A mostly helical surface that mixes acidic side chains with nonpolar patches poses an awkward problem: a binder has to cover the greasy parts without stranding a carboxylate away from water or a polar partner. The target here was a DUF2564 domain-containing protein from Bacillaceae, and the binder was a 113-residue nanobody.

Target sequence: MSEPFNDIRQVEMAIKAAQRMVGQATMSMDEDQLKAATDALNQAKKQYQDAVSHATGVDDQFFEFSSELIERIDHQLQEAKE

Starting nanobody: QVQLQESGGGLVQAGGSLRLSCAASGNIPSRSVSGWYRQAPGKEREFVAAILSLGSTLYADSVKGRFTISRDNAKNTVYLQMNSLKPEDTAVYYCASGVWTYWGQGTQVTVSS

Computed backbone of the complex, before any changes:
């Protein structure tokens, strides 16, 4: 169980990591990089899910913005795999 | 000011299905995050499912493959389709929005063996 103050930080870090890896994978189109980007995005979704399970309404703008960002990164990755 | 009202709960046999509805009144942004939680007697409230701003979904491991969250923005309503119900799914189910400023009063789901 994570501490409440760390949940947002962990979501931010996981999204930034996924964003970087998806960007690199879409430029290289390397199969191993696409797989690693997928794993990073899944980790960001997991961190988001864990954080929203403890949400109280105080950080609603962060969670709504982060959900849009996760979804945009996901769409970018899926387009690269087609 | 947002009010959420759940409906669709009830008594069902194991293996059965129910569809919960969460109707919102007031001004909810069309791309808000919405979710479902449940609380069984003597247990802490637990996350069940969420639908994200652009329509992606998240599920607790215990319900993946059996439950489906969806949203009808024209009706200001979020749904939880619950299939293959088990006795351990018995709980009061709550919908939430505004991550998570707004909560409904809950609807009872009872799954008999």
């Amino acid at each position: 169980m994570s501490e409440p103050f760390n949940d947002i930080r962990q979501v931010e870090m996981a999204i930034k990591a996924a964003q970087r890896m998806v960007g690199q994978a879409t430029m290289s189109m390397d199969e191993d990089q696409l797989k690693a980007a997928t794993d990073a995005l899944n980790q960001a979704k997991k961190q988001y899910q864990d954080a929203v399970s403890h949400a109280t309404g105080v950080d609603d703008q962060f969670f709504e913005f982060s959900s849009e960002l996760i979804e945009r990164i996901d769409h970018q990755l899926q387009e690269a795999k087609e | 000011q947002v009010q959420l009202q759940e409906s669709g709960g009830g008594l069902v046999q194991a293996g059965g299905s129910l569809r919960l509805s969460c109707a919102a009144s007031g001004n909810i942004p069309s791309r808000s995050v919405s979710g479902w939680y449940r609380q069984a007697p003597g247990k802490e409230r637990e996350f069940v499912a969420a639908i994200l701003s652009l329509g992606s979904t998240l599920y607790a491991d215990s319900v993946k493959g059996r439950f489906t969250i969806s949203r009808d923005n024209a009706k200001n309503t979020v749904y939880l389709q619950m299939n293959s119900l088990k006795p351990e799914d018995t709980a009061v189910y709550y919908c939430a929005s505004g991550v998570w400023t707004y909560w409904g009063q809950g609807t009872q789901v009872t799954v008999s063996s």

Nothing was measured: the structures were predicted, and each change in binding reflects how a model rated the variant's interface. Numbering runs sequentially along each chain, with no antibody scheme.

At the start, the nanobody's CDR2 gathered around target Glu71, CDR1 met target Glu64, and CDR3 lay against target Val52, Ala55 and Phe63. A script chose the mutations, always in the nanobody, and applied them to the best design so far, the incumbent.

## Variant 1

Ser53→Arg + Leu54→Phe changed CDR2, where the serine had hydrogen-bonded to target Ser67 and the leucine had rested on target Glu71. The predicted interface was plausibly more stable, and this became the incumbent. Arg53 formed a salt bridge with target Glu64, Phe54 lay across target Glu68 and Glu71, and both kept their backbone bonds to Glu71. Charge pairing and broader coverage could each have helped.

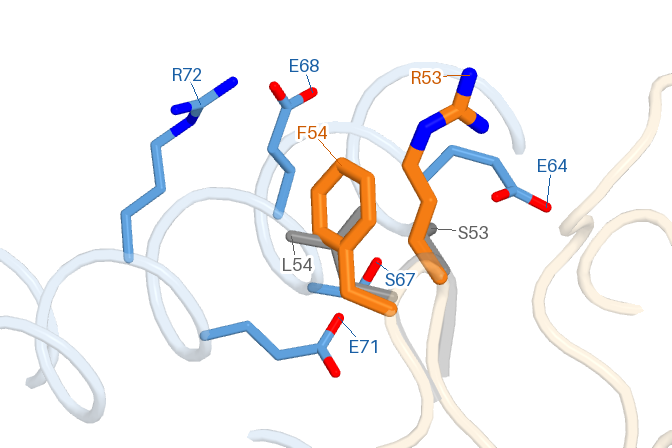
Ser53→Arg + Leu54→Phe near target Glu64, Glu68 and Glu71, with old side chains gray, new ones orange and target residues blue. Each close-up shows one of several predicted models, with close polar atoms joined by dashes; only those that persist from model to model count as bonds in the text.

## Variant 2

In Ser56→Arg + Trp100→Leu, CDR2 gave up a serine hydrogen-bonded to target Glu71, and CDR3 a tryptophan that covered target Val52 and Ala55 and bonded to the Val52 backbone. The model suggested much lower affinity. No reliable pose emerged, but leucine has neither the indole's breadth nor its NH donor, and arginine may have crowded CDR2.

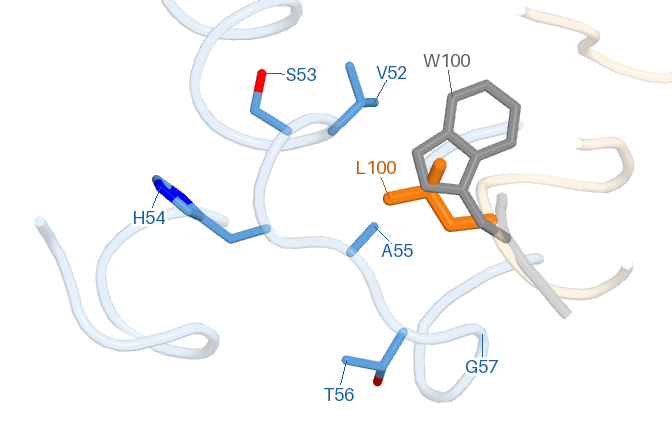
Trp100→Leu, overlaid on the incumbent's pose, near target Val52, Ala55 and Gly57.

## Variant 3

Gly55→Asn + Val99→Ile altered a CDR2 glycine whose backbone bonded to target Glu71, and a CDR3 valine touching target Val52 and Phe63. Modeled binding was far looser than the incumbent's, and the placement was uncertain. The loop may have needed glycine's backbone freedom, or isoleucine may have been too large.

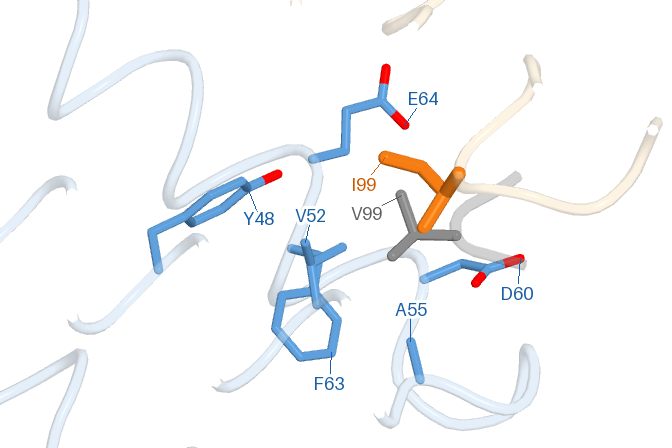
Val99→Ile beside target Val52 and Phe63.

## Variant 4

Val33→Arg + Trp100→Ile replaced the CDR1 valine lying on target Glu64 and the tryptophan over target Val52 and Ala55. The predicted interface was plausibly much less stable. Arg33 gained a salt bridge to target Glu64 and a hydrogen bond to target Tyr48, but Ile100 touched only Ala55, and nanobody Tyr37 lost its bond to the target Val52 backbone. The new polar contacts apparently could not offset the disruption.

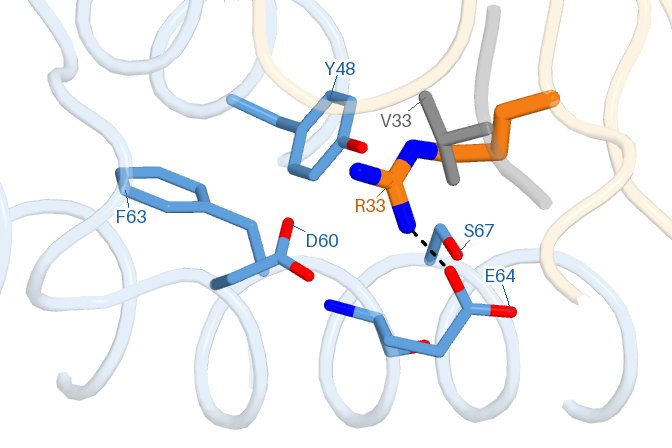
Val33→Arg near target Tyr48 and Glu64.

## Variant 5

Arg31→Tyr + Val99→Met exchanged a CDR1 arginine that only grazed target Glu64, along with the valine against target Val52 and Phe63. Predicted affinity fell sharply, leaving no dependable pose to inspect. Methionine may have fitted the valine's space poorly, though removing a positive charge near an acidic surface could also have hurt.

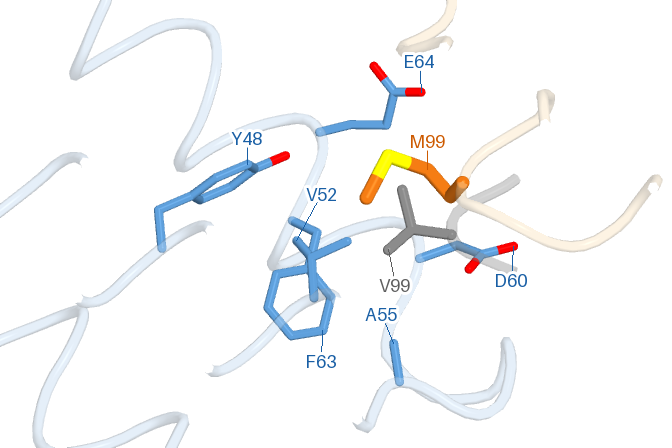
Val99→Met near target Val52, Phe63 and Glu64.

## Variant 6

Gly98→Arg added a side chain in CDR3, where glycine had made only glancing contact with target Gly57 and Asp60. The modeled complex indicated tighter binding, making this the incumbent. Arg98 lay along target Asp60 and Glu64 and formed a salt bridge with Asp60, to which nanobody Thr101 now also bonded. Nanobody Val99 traded its backbone bond to target Gly57 for one to Glu64. This lone mutation probably helped by filling unused space beside the acids and resettling the loop.

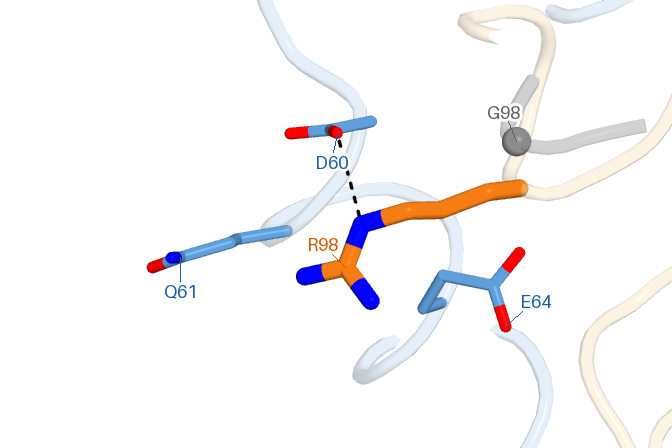
Gly98→Arg beside target Asp60 and Glu64.

## Variant 7

Ser32→Lys + Val33→Asp changed CDR1 beside target Glu64, which the serine brushed and the valine both packed against and bonded through its backbone. The computed interface was plausibly far less stable, with no trustworthy pose. Putting aspartate against a glutamate was a likely liability, although the lysine's part remained unknown.

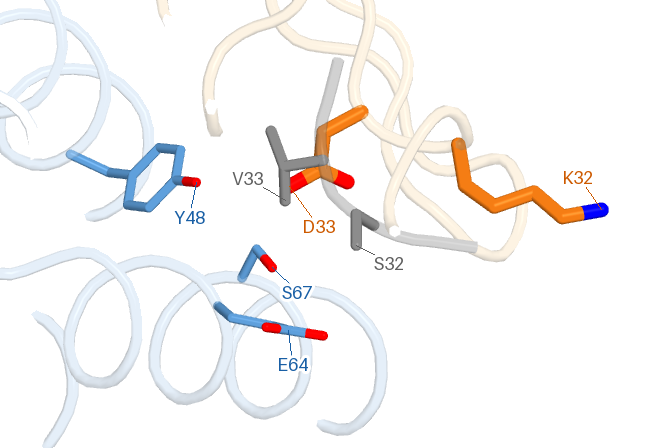
Ser32→Lys + Val33→Asp near target Tyr48, Glu64 and Ser67.

## Variant 8

Val33→Met + Tyr59→Gln replaced that same valine on target Glu64 and a CDR2 tyrosine whose backbone bonded to target Gln49. The model suggested a large drop in affinity. Gln59 kept the bond and Met33 reached target Tyr48, but in CDR3, Arg98 came off target Glu64 and Val99 off target Val52. The longer methionine may have displaced that loop.

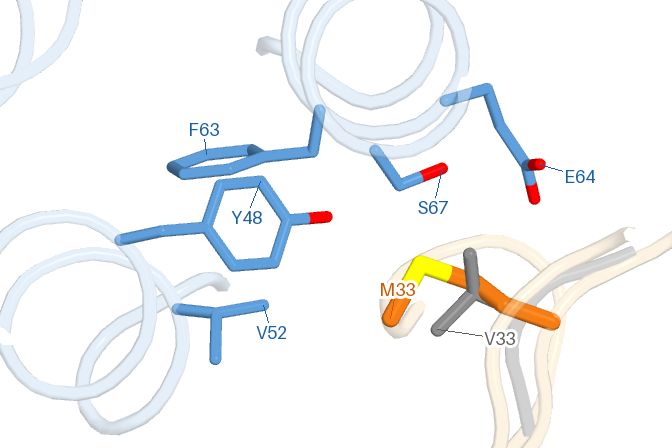
Val33→Met among target Tyr48, Phe63 and Glu64.

## Variant 9

Ser56→Gly + Arg98→Asn removed the hydroxyl bonded to target Glu71 and the arginine paired with target Asp60. The modeled complex pointed to much looser binding. Gly56 retained only its backbone bond, Asn98 hardly reached Asp60, and nanobody Trp100 slipped off target Ala55. Weakening two separate polar anchors at once could explain the loss.

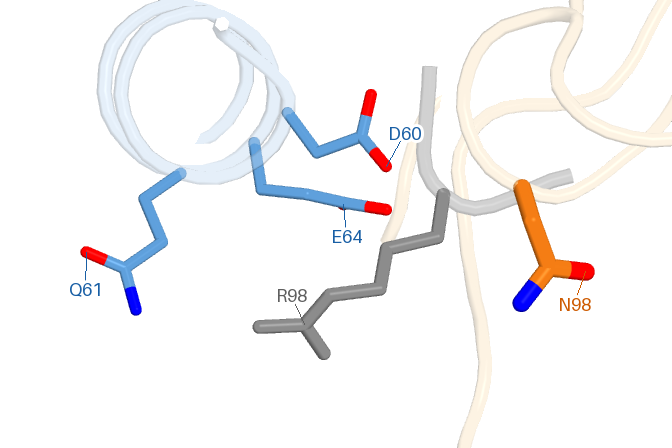
Arg98→Asn beside target Asp60 and Glu64.

## Variant 10

Arg53→Ser + Leu58→Gly took away the arginine, by then resting on target Glu68, and a CDR2 leucine covering target Tyr48 and Gln49. The predicted interface was plausibly much less stable, and the model could not place the nanobody reliably. The starting design had managed with Ser53, so suspicion fell more on the lost leucine packing.

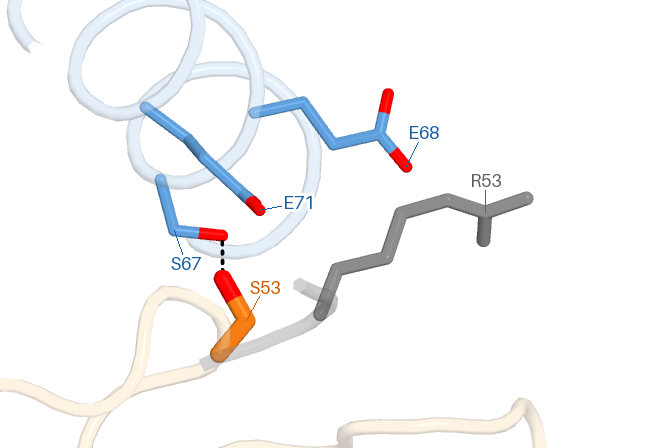
Arg53→Ser near target Ser67, Glu68 and Glu71.

## Variant 11

Ser56→Gln + Val99→Ile enlarged the serine on target Glu71 and the valine on target Val52 and Phe63. Affinity was predicted to be far lower. Gln56 reached target Lys45 and Asp74 but lacked serine's side-chain bond to Glu71. Ile99 kept the nonpolar contacts but lost its backbone bond to target Glu64. The original bonds may have mattered more than the added ones.

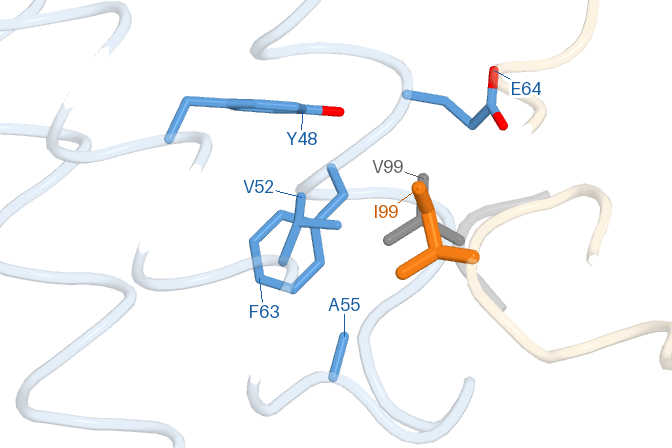
Val99→Ile near target Val52, Phe63 and Glu64.

## Variant 12

Phe54→Gly + Arg98→Gly stripped the ring lying on target Glu71 and the arginine spanning target Asp60 and Glu64. Modeled binding loosened greatly. Both glycines made only marginal contact, and nanobody Arg53 lost its backbone bond to Glu71. Less buried surface and more flexible loops were likely costs.

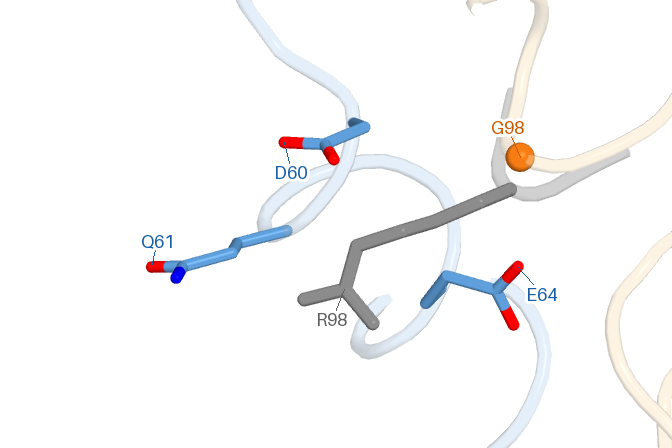
Arg98→Gly beside target Asp60 and Glu64.

## Variant 13

Phe54→Lys + Ser56→Tyr changed two CDR2 residues that both packed on and hydrogen-bonded to target Glu71. The computed interface was plausibly far less stable, and no convincing pose was found. Lysine suited the local charge in principle, but it may have covered less than the ring, while tyrosine could hardly reproduce serine's short reach.

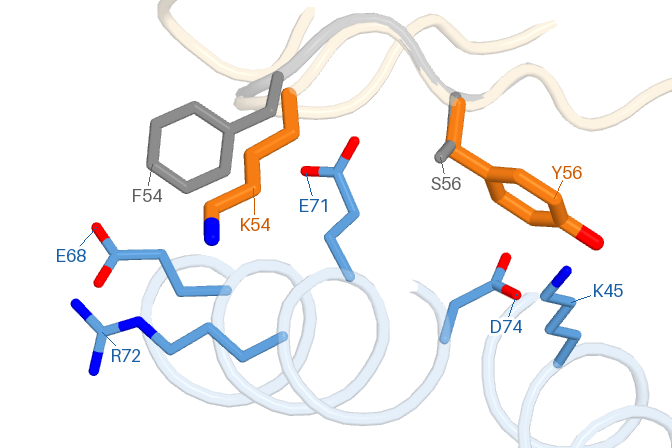
Phe54→Lys + Ser56→Tyr, overlaid on the incumbent's pose, near target Glu68, Glu71 and Asp74.

## Variant 14

Tyr59→Ser + Arg98→His replaced the tyrosine bonded through its backbone to target Gln49 and the arginine paired with target Asp60. The model suggested higher affinity, and this became the incumbent. Ser59 kept the backbone bond, while His98 only skimmed target Asp60 and Glu64, so that salt bridge was evidently dispensable. Nanobody Trp100 spread onto target Gly57 and Phe63, and Val99 shifted from target Val52 onto Glu64. Better CDR3 seating may explain the gain, but neither mutation could be credited alone.

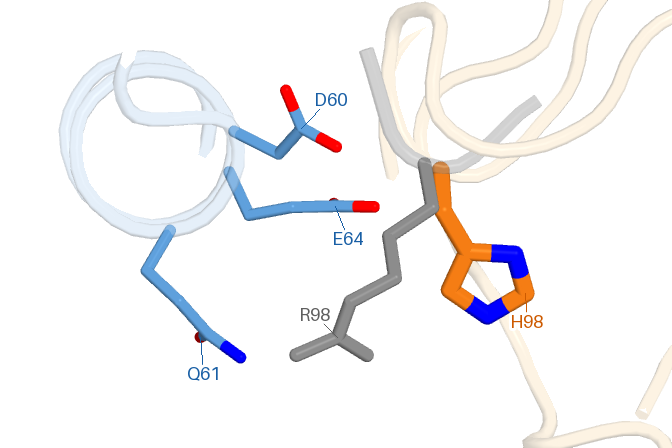
Arg98→His beside target Asp60 and Glu64.

## Variant 15

Ser56→Asp + Ser59→Asp swapped the CDR2 serines bonded to target Glu71 and Gln49, respectively. The modeled complex implied far weaker binding and gave no reliable pose. Asp56 would have put a carboxylate where a hydroxyl had donated to Glu71, making repulsion a likely contributor.

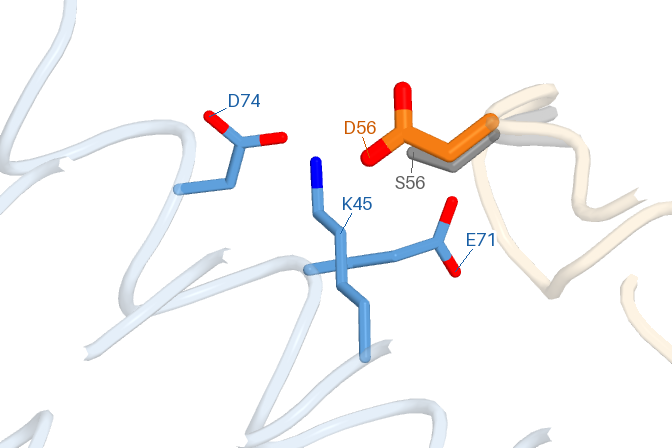
Ser56→Asp, overlaid on the incumbent's pose, near target Lys45, Glu71 and Asp74.

## Variant 16

Leu52→Tyr + Gly55→Phe put aromatic rings in place of a CDR2 leucine nestled against target Ser67 and Glu71 and the glycine bonded to Glu71. The predicted interface was plausibly much less stable. The pose was too uncertain to interpret, but either ring could have disturbed the loop's close fit.

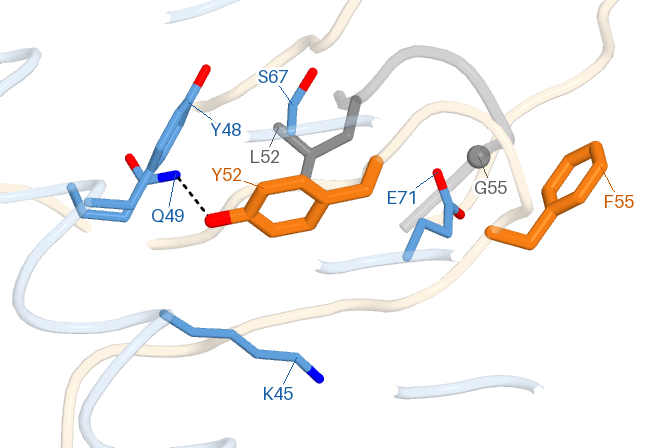
Leu52→Tyr + Gly55→Phe near target Tyr48, Ser67 and Glu71.

## Variant 17

Leu52→Ser, on its own, shrank the side chain lying on target Ser67 and Glu71. Predicted affinity dropped steeply, and the model found no dependable placement. Together with the tyrosine variant, this suggested that the position needed nonpolar bulk of about leucine's size and shape.

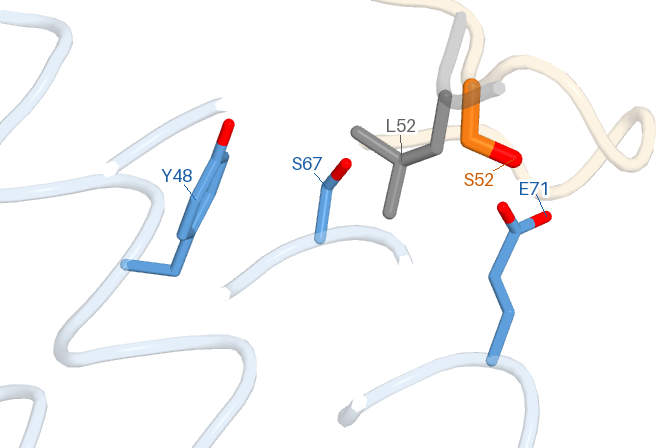
Leu52→Ser, overlaid on the incumbent's pose, near target Tyr48, Ser67 and Glu71.

## Variant 18

Leu58→Asn, also alone, put an amide where leucine had covered target Tyr48 and Gln49. Modeled binding was far looser than the incumbent's, again without a credible pose. Asparagine is similar in shape but polar, so hydrophobic contact probably mattered here, as the earlier glycine variant had hinted.

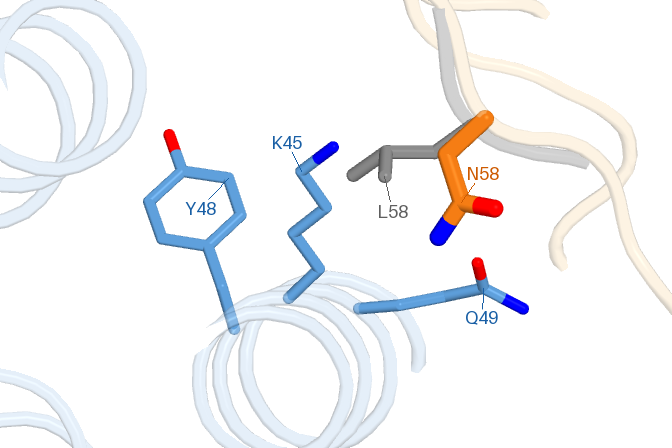
Leu58→Asn, overlaid on the incumbent's pose, near target Tyr48 and Gln49.

## What the predictions favored

The best design was variant 14, carrying Ser53→Arg + Leu54→Phe + Tyr59→Ser + Gly98→His. It was predicted to bind far better than the start, though confidence in its interface was only moderate.

Final nanobody: QVQLQESGGGLVQAGGSLRLSCAASGNIPSRSVSGWYRQAPGKEREFVAAILRFGSTLSADSVKGRFTISRDNAKNTVYLQMNSLKPEDTAVYYCASHVWTYWGQGTQVTVSS

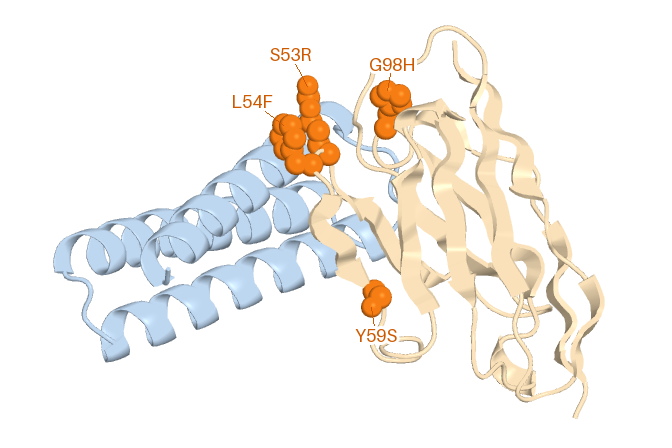
The final complex, with the target pale blue, the nanobody pale orange and side chains that differ from the start as orange spheres.

The predictions favored a CDR2 that held target Glu71 through the backbone of residues 53 to 56 and the Ser56 hydroxyl. Nanobody Arg53, finally paired with target Glu68, and Phe54 suited that acidic helix. The firmest evidence for nonpolar packing concerned nanobody Leu52, on target Ser67 and Glu71, and Leu58, on target Tyr48 and Gln49, since a single polar replacement of either was very costly.

Across the rest of the site, the model preferred compact valines at nanobody positions 33 and 99 near target Glu64, and a broad Trp100 over target Val52, Ala55 and Phe63. Position 98, beside target Asp60, accommodated arginine or histidine, and position 59 bonded through its backbone without needing a ring.

The predictions argued against acids facing target Glu64 or Glu71, replacing nanobody Gly55 or Ser56, enlarging the valines and shrinking Trp100, though all those warnings came from paired mutations. They also gave no reason to accept a new salt bridge or hydrogen bond at the expense of the existing fit.